# Side-chain replacements in a minibinder against an InsJ-like protein

The target was the insertion element IS150 protein InsJ-like helix-turn-helix domain-containing protein from Cyanophyceae.

Target sequence: MRNFLLEHQQKVDKISVLTEFIQGNPDSRELKRAIAVKMALEDKPYFNITQLLGMRKSCITKWKNKFEAQGIDGIKLGYQGRKSYLSPQERIDVISWLKTKSYWDIVELM

Starting binder sequence: MNLEDKKAMKRVQKFAREIADINKKVKKGEDPDELDSMLEDIMSSLNKIMKKFSNEKVLRFSEIALIAIDYLQDKLE

Here is the predicted structure of the unmutated complex.
């Protein structure tokens, strides 16, 4: 007999963790990921999630899997959760360069 | 920069060229699932480099590459 009560409680706990993260007003991309995973855990059809968020179904699965494996850390922006070796202005300059160039020579950017 | 740091820098530069090639494929509208998988693999490799090496150029260049990956993944989402 499966431990249905334990599995249900674990799902409730995961949804609570995501709700608290969402209420903390994280970065908009992290917010979108958290909402997608929360809706998936609430058994919302993925079609409804894609219609609400504009996120591809495979991305919903990716973020759900990362959350299952790593909790909130799995859905945070990858480089944002570690020590930065660029100043805030340098990061802004890099992002601006990426947006404006049609051909990327990232070696020259350095 | 010692020999190991130079080898790491060449690896990071190779990844940077791969990311640039993926950017071209994103603009062409190629399969976003395949492109995202490629970016995830590169990101994993860059994270390992950043954990193993302490050379400032290697770390800063790796971070620039990770920013580019994040930019592309946002577009593919």
């Amino acid at each position: 007999m499966r431990n249905f009560l334990l599995e249900h409680q674990q799902k409730v706990d995961k949804i609570s963790v995501l709700t608290e993260f969402i209420q903390g007003n994280p970065d908009s991309r992290e917010l979108k990921r958290a909402i997608a995973v929360k809706m998936a855990l609430e058994d919302k059809p993925y079609f409804n999630i894609t219609q609400l968020l504009g996120m591809r179904k495979s991305c919903i699965t990716k973020w759900k899997n990362k959350f299952e494996a790593q909790g909130i850390d799995g859905i945070k922006l990858g480089y944002q959760g570690r020590k930065s070796y660029l100043s805030p202005q340098e990061r802004i300059d890099v992002i601006s360069w990426l947006k404006t160039k049609s051909y990327w020579d990232i070696v020259e950017l350095m | 920069m010692n020999l190991e740091d130079k080898k790491a820098m060449k690896r990071v530069q190779k990844f940077a060229r791969e990311i640039a090639d993926i950017n071209k494929k994103v603009k062409k509208g190629e399969d976003p699932d395949e492109l995202d998988s490629m970016l995830e693999d590169i990101m994993s490799s860059l994270n390992k480099i950043m954990k193993k090496f302490s050379n400032e150029k290697v770390l800063r260049f790796s971070e620039i590459a990770l920013i580019a990956i994040d930019y592309l993944q946002d577009k593919l989402e």

All structures and binding effects described here were computed, and none was measured.

## R60N/E63K/L76S

With R60N/E63K/L76S engineered into the binder, the target was predicted to find it a far looser partner. Binder R60 had formed a salt bridge with target E90, E63 had hydrogen-bonded to target S84 and the backbone of Y85 and L86, and L76 had made a backbone hydrogen bond to target R56. The variant could not be placed reliably, although lysine's inability to accept glutamate's hydrogen bonds suggested one cause. The starting design remained the parent, the best design so far.

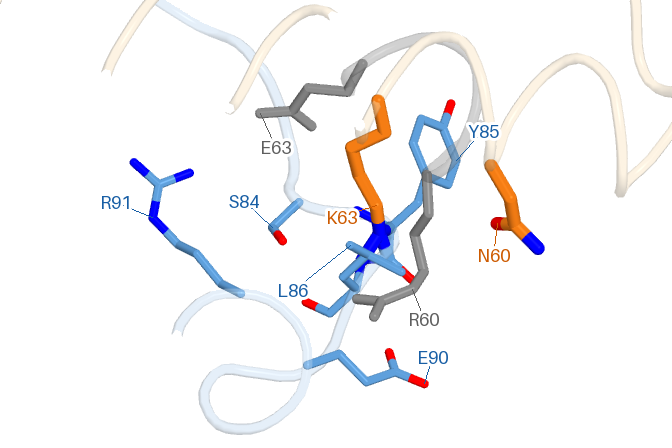
E63K and R60N near target S84, Y85, L86 and E90, with old side chains gray, new ones orange and target residues blue. Each close-up shows one of several predicted models, with close polar atoms joined by dashes; the text counts only contacts that most of the models share.

## E40L/L59I

The E40L/L59I variant was expected to bind more weakly than the parent. Binder E40 had paired with target K62 and K66, whereas leucine only grazed K66. Binder I59 still lay against target Y85, which exchanged a contact with binder M50 for one with E56. The lost charge pairing was a plausible cause, but neither replacement was tested alone.

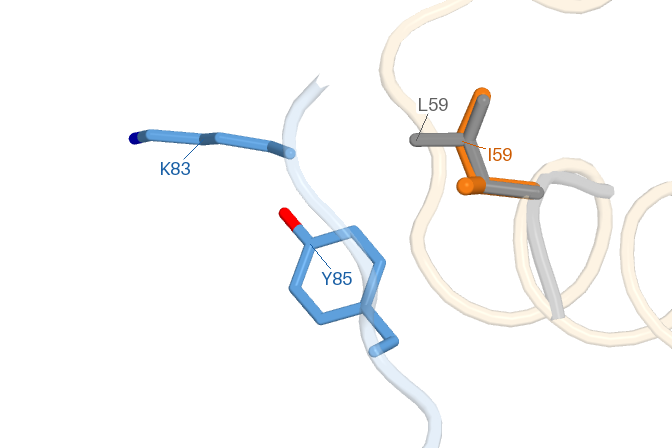
L59I beside target K83 and Y85.

## L59I/E77Y

For L59I/E77Y, predicted binding went down. The binder's terminal E77 had touched target C59 and hydrogen-bonded to W63 and the R56 backbone. Tyrosine instead rested on target K32 and M55 and hydrogen-bonded to R33. Removing an acid from these basic surroundings may have hurt, as may the recurring rearrangement around binder I59 and target Y85.

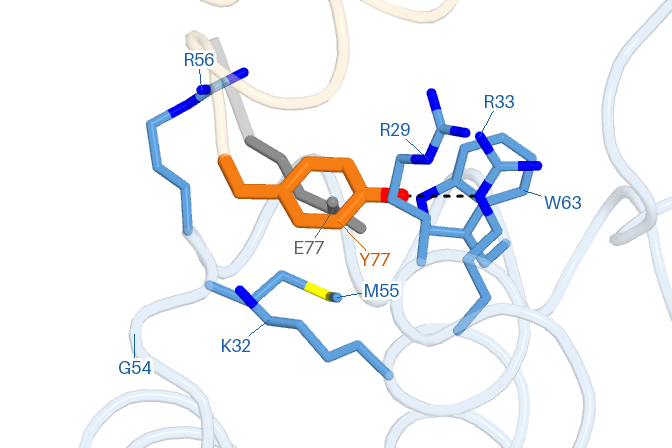
E77Y among target K32, R33, M55, R56 and W63.

## I19V/N47L

Our model suggested that I19V/N47L had little effect on recognition. Binder I19 had packed against target W104 and I106, while the shorter valine only brushed W104. Binder L47 made fuller contact with target R82 than asparagine had, and binder A20 reached target I106, so small gains may have balanced small losses. The parent was retained.

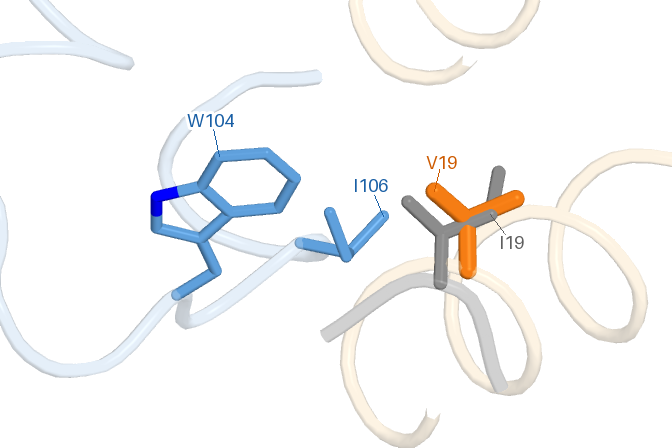
I19V beside target W104 and I106.

## Q13F/I67Y

Building in Q13F/I67Y made the binder a looser predicted partner. Binder F13 largely lost the contact glutamine had made with target V107. Binder Y67 kept target R91 and V94, added a hydrogen bond to R91 and traded Y79 for L86. The binder's first helix also lost contacts with target Y103, W104 and I106, suggesting that the added bulk disturbed its seating.

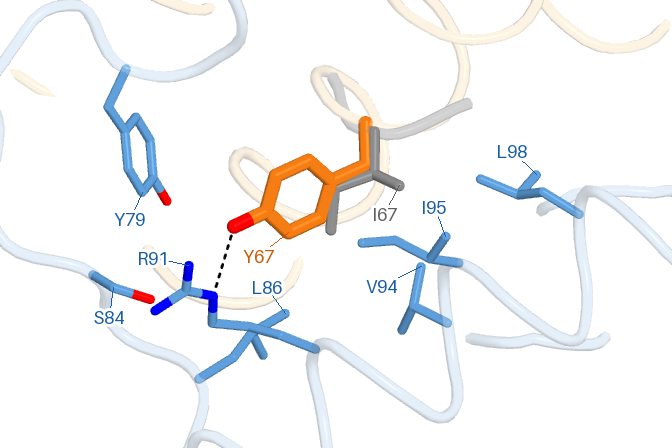
I67Y among target Y79, L86, R91 and V94.

## E40Q/R60Y/F61W

One would have expected E40Q/R60Y/F61W to bind more weakly than the parent. Neutral Q40 gave up the salt bridges to target K62 and K66. Binder Y60 still touched target L86, but lacked arginine's bonds to E90 and the Y85 backbone. Binder W61, like phenylalanine, lay against target M110. Losing complementary charges at two sites offered a likely explanation.

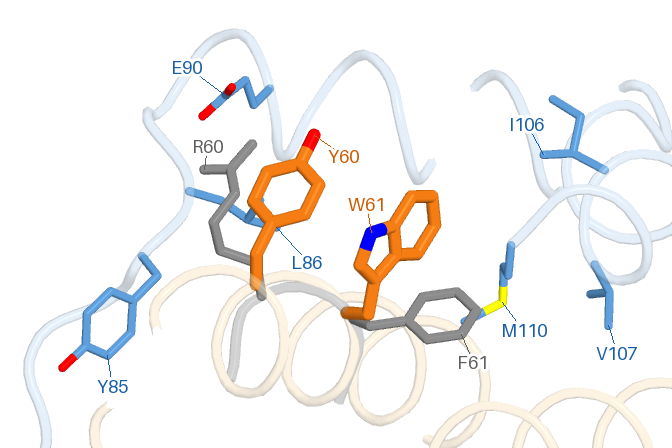
R60Y and F61W near target Y85, L86, E90 and M110.

## D36E/L72V/E77D

With D36E/L72V/E77D, computed binding fell. Binder E36 preserved the salt bridge to target K62, and V72 stayed against target W104. The shorter D77 formed salt bridges with target R33 and K62 but abandoned glutamate's contacts with R56, C59 and W63. Every charge was conserved, so side-chain length and shape appeared to matter at one or more of these positions.

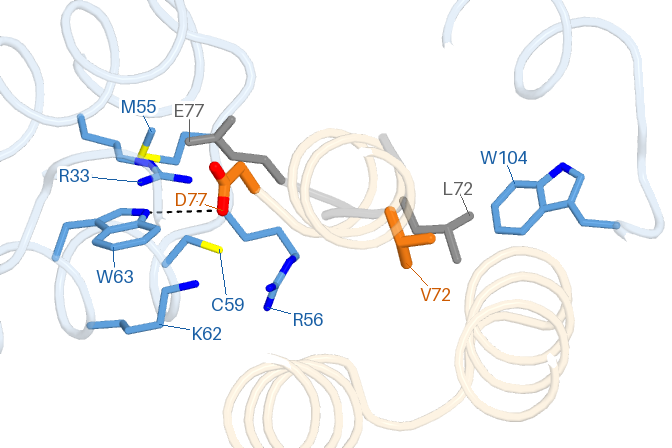
E77D and L72V with target R33, R56, K62, W63 and W104.

## E63P/I67D/L76M

Modelling suggested that E63P/I67D/L76M severely hindered recognition. No dependable bound structure emerged, leaving the fate of binder L76's backbone bond to target R56 unknown. Proline could not reproduce E63's hydrogen bonds to the target's S84–L86 loop and may have distorted the binder's third helix. Aspartate put a charge where binder I67 had packed against target Y79, R91 and V94, probably a costly place to shed water.

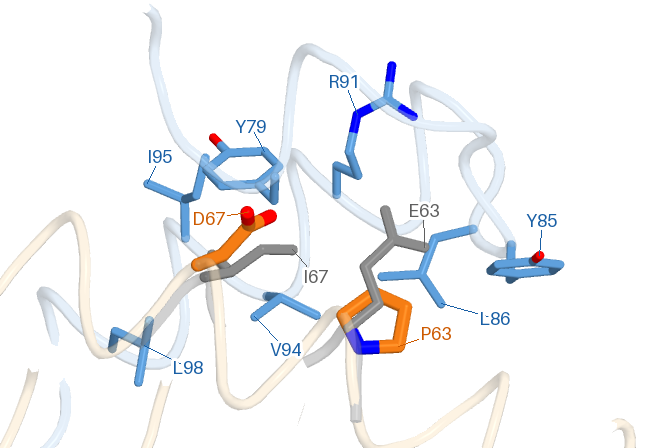
I67D and E63P, laid onto the parent's pose, near target Y79, Y85, L86 and V94.

## N23A/I67L

The target was predicted to find a binder carrying N23A/I67L an essentially unchanged partner. Binder A23 touched target W104 as asparagine had, and L67 kept target Y79 and V94 while losing R91. The hydrogen bond from binder K27 to the target S102 backbone also disappeared. An aliphatic side chain of similar size seemed sufficient at position 67, but neither replacement was carried forward.

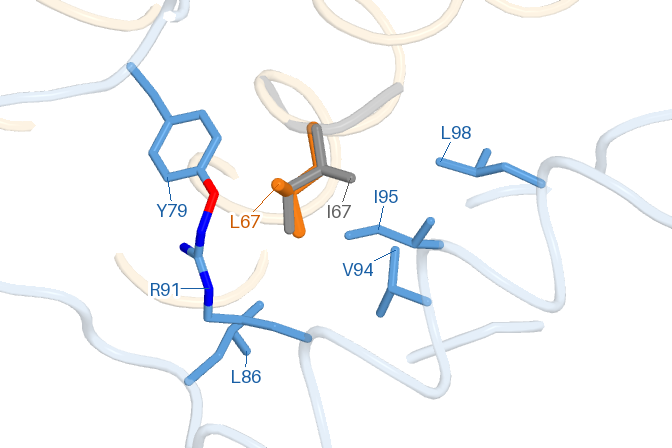
I67L among target Y79, R91 and V94.

## K24D/D70F

The K24D/D70F variant was expected to bind about as tightly as the parent. Binder D24 retained little of lysine's packing against target Y103. Binder F70 settled on target G78 and Y79, where aspartate had made only glancing contact, and binder D74 gained a salt bridge with target R33. These changes may have cancelled out, and the parent stood.

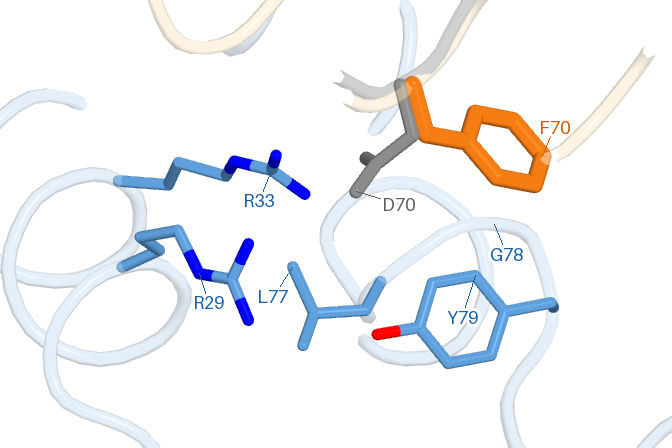
D70F near target R33, L77, G78 and Y79.

## N23Q/F61N/Y71F

For N23Q/F61N/Y71F, predicted binding went up, and this variant became the parent. Binder Q23, one methylene longer than asparagine, kept its packing against target W104 and added hydrogen bonds to the backbone of S102 and W104. Binder F71, lacking tyrosine's hydroxyl, kept target K99 and shifted from W104 to the nonpolar L98. The smaller N61 still touched target M110, which now also met binder V12 and A16. Longer reach, better nonpolar packing and room for M110 were all plausible contributors, but could not be separated.

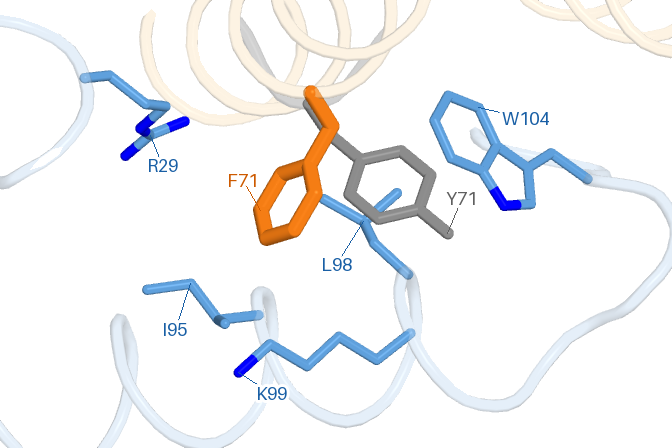
Y71F among target I95, L98, K99 and W104.

## I19V/D36E/N61F

Our model suggested that I19V/D36E/N61F greatly hindered recognition relative to the new parent. Each binder position kept its target partner: V19 had I106, E36 had K62 and F61 had M110. Elsewhere, binder V12, I64 and E77 lost target M110, L109 and M55, respectively. The restored ring may have crowded the area around M110, although D36E had also appeared in an earlier unfavorable variant. The contacts did not fully explain so large a drop.

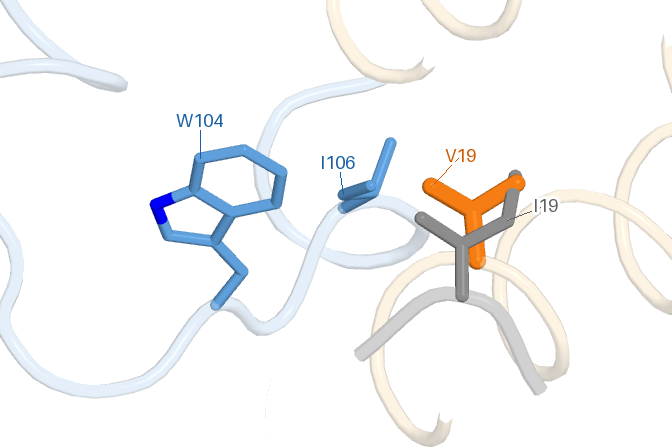
I19V with target W104 and I106.

## I19V/M43L

Engineering I19V/M43L into the binder left it much the same partner in the prediction. Binder V19 retained target I106, and L43 skimmed target Q80 where methionine had lacked a steady contact. Binder V12 again lost target M110, so neither that loss nor I19V seemed sufficient to explain the preceding drop. The parent was kept.

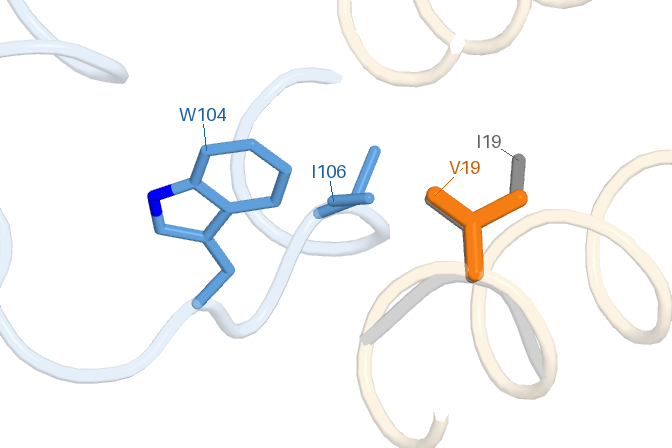
I19V next to target W104 and I106.

## Q23A/M43R/D74E

One would have expected weaker binding from Q23A/M43R/D74E than from the parent. Binder A23 still touched target W104 but lost glutamine's hydrogen bonds to the target backbone. Binder R43 scarcely reached target G78, while E74 added a salt bridge to the existing contact with target R29. Alanine had been tolerated in place of asparagine, which lacked those backbone bonds, so their loss was a reasonable suspect, alongside the new positive charge.

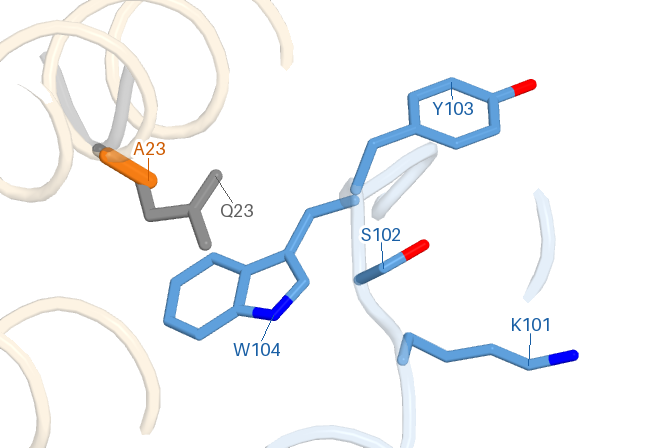
Q23A beside target S102, Y103 and W104.

## D36S/M43R

With D36S/M43R, modelled binding declined. Binder S36 made a hydrogen bond to target K62 in place of a salt bridge, and R43 only brushed target G78 and Y79. Binder E40 also lost its bridge to K62, and E77 lost its hold on target M55 and R56. Both replacements made the binder's second helix less negative, which probably suited this basic surface poorly.

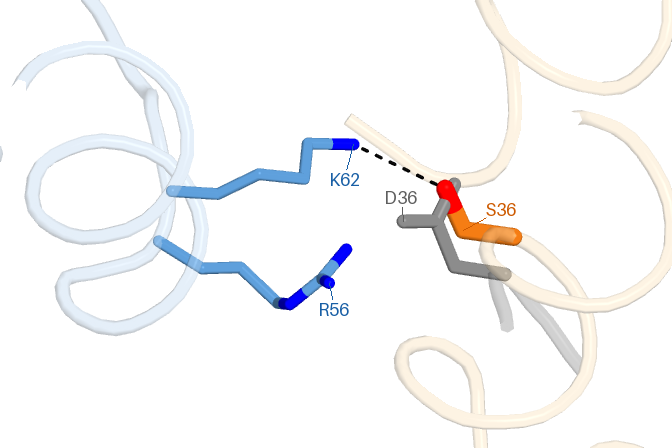
D36S near target R56 and K62.

## L66I/Q73E

Our model suggested that L66I/Q73E enhanced recognition, and both replacements were kept. Binder I66 packed against target G78 as well as Y79, leucine's partner. Binder E73, like glutamine, made only marginal contacts, but placed a negative charge near target R33 and K62. Binder N47 gained a hydrogen bond to target R82 and E77 a salt bridge to target K32, while E63 lost its bond to the target L86 backbone. Closer packing, electrostatic attraction or both may have been responsible.

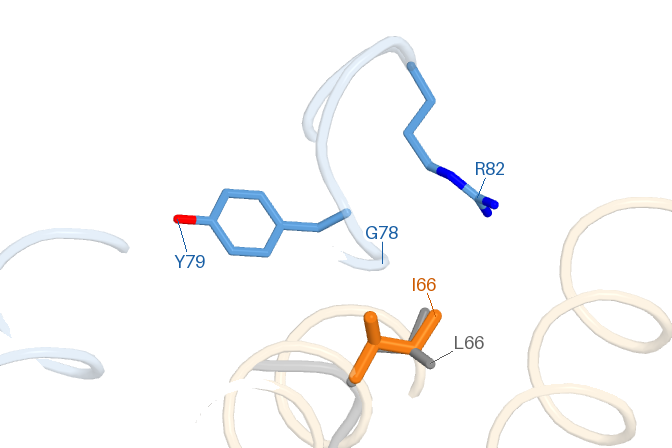
L66I beside target G78, Y79 and R82.

## N23Q/F61N/L66I/Y71F/Q73E

The best design overall carried these five replacements and was predicted to bind far better than the starting design.

Final binder sequence: MNLEDKKAMKRVQKFAREIADIQKKVKKGEDPDELDSMLEDIMSSLNKIMKKFSNEKVLRNSEIAIIAIDFLEDKLE

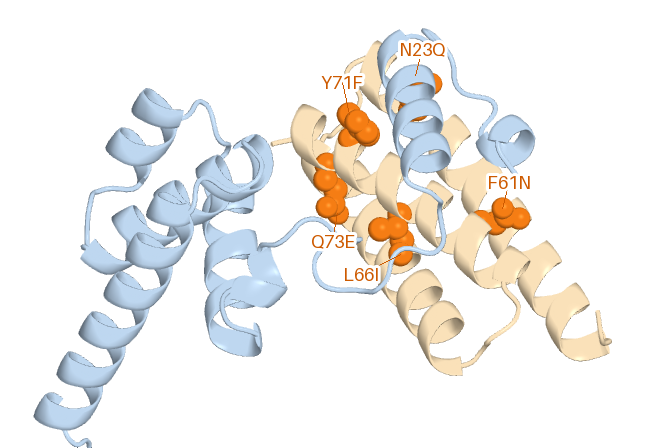
The final complex, with the target pale blue, the binder pale orange and the replaced side chains as orange spheres.

## What the target favored

The predictions favored a nonpolar face on the binder's third helix, with I64, I66, I67, A68, F71 and L72 covering a target surface that included Y79, L86, V94, L98 and W104. Binder position 67 appeared to accept isoleucine or leucine, whereas variants with tyrosine or aspartate fared worse. Near target M110, asparagine at binder position 61 accompanied better predicted binding than aromatic rings did.

Around this core, the favored designs used polar side chains to reach target loops. Binder Q23 bonded to the backbone of target S102 and W104, and E63 to target S84 and Y85, while R60 paired with target E90 nearby. Acids at binder positions 33, 36, 40, 73 and 77 complemented target K32, R33, R56, K62 and K66, with aspartate retained at 36 and glutamate at 77.

The predictions argued against removing or resizing the acids tested, replacing binder R60 or E63, and introducing L59I or M43R. Because every variant combined replacements, each of these single-position preferences remained an inference.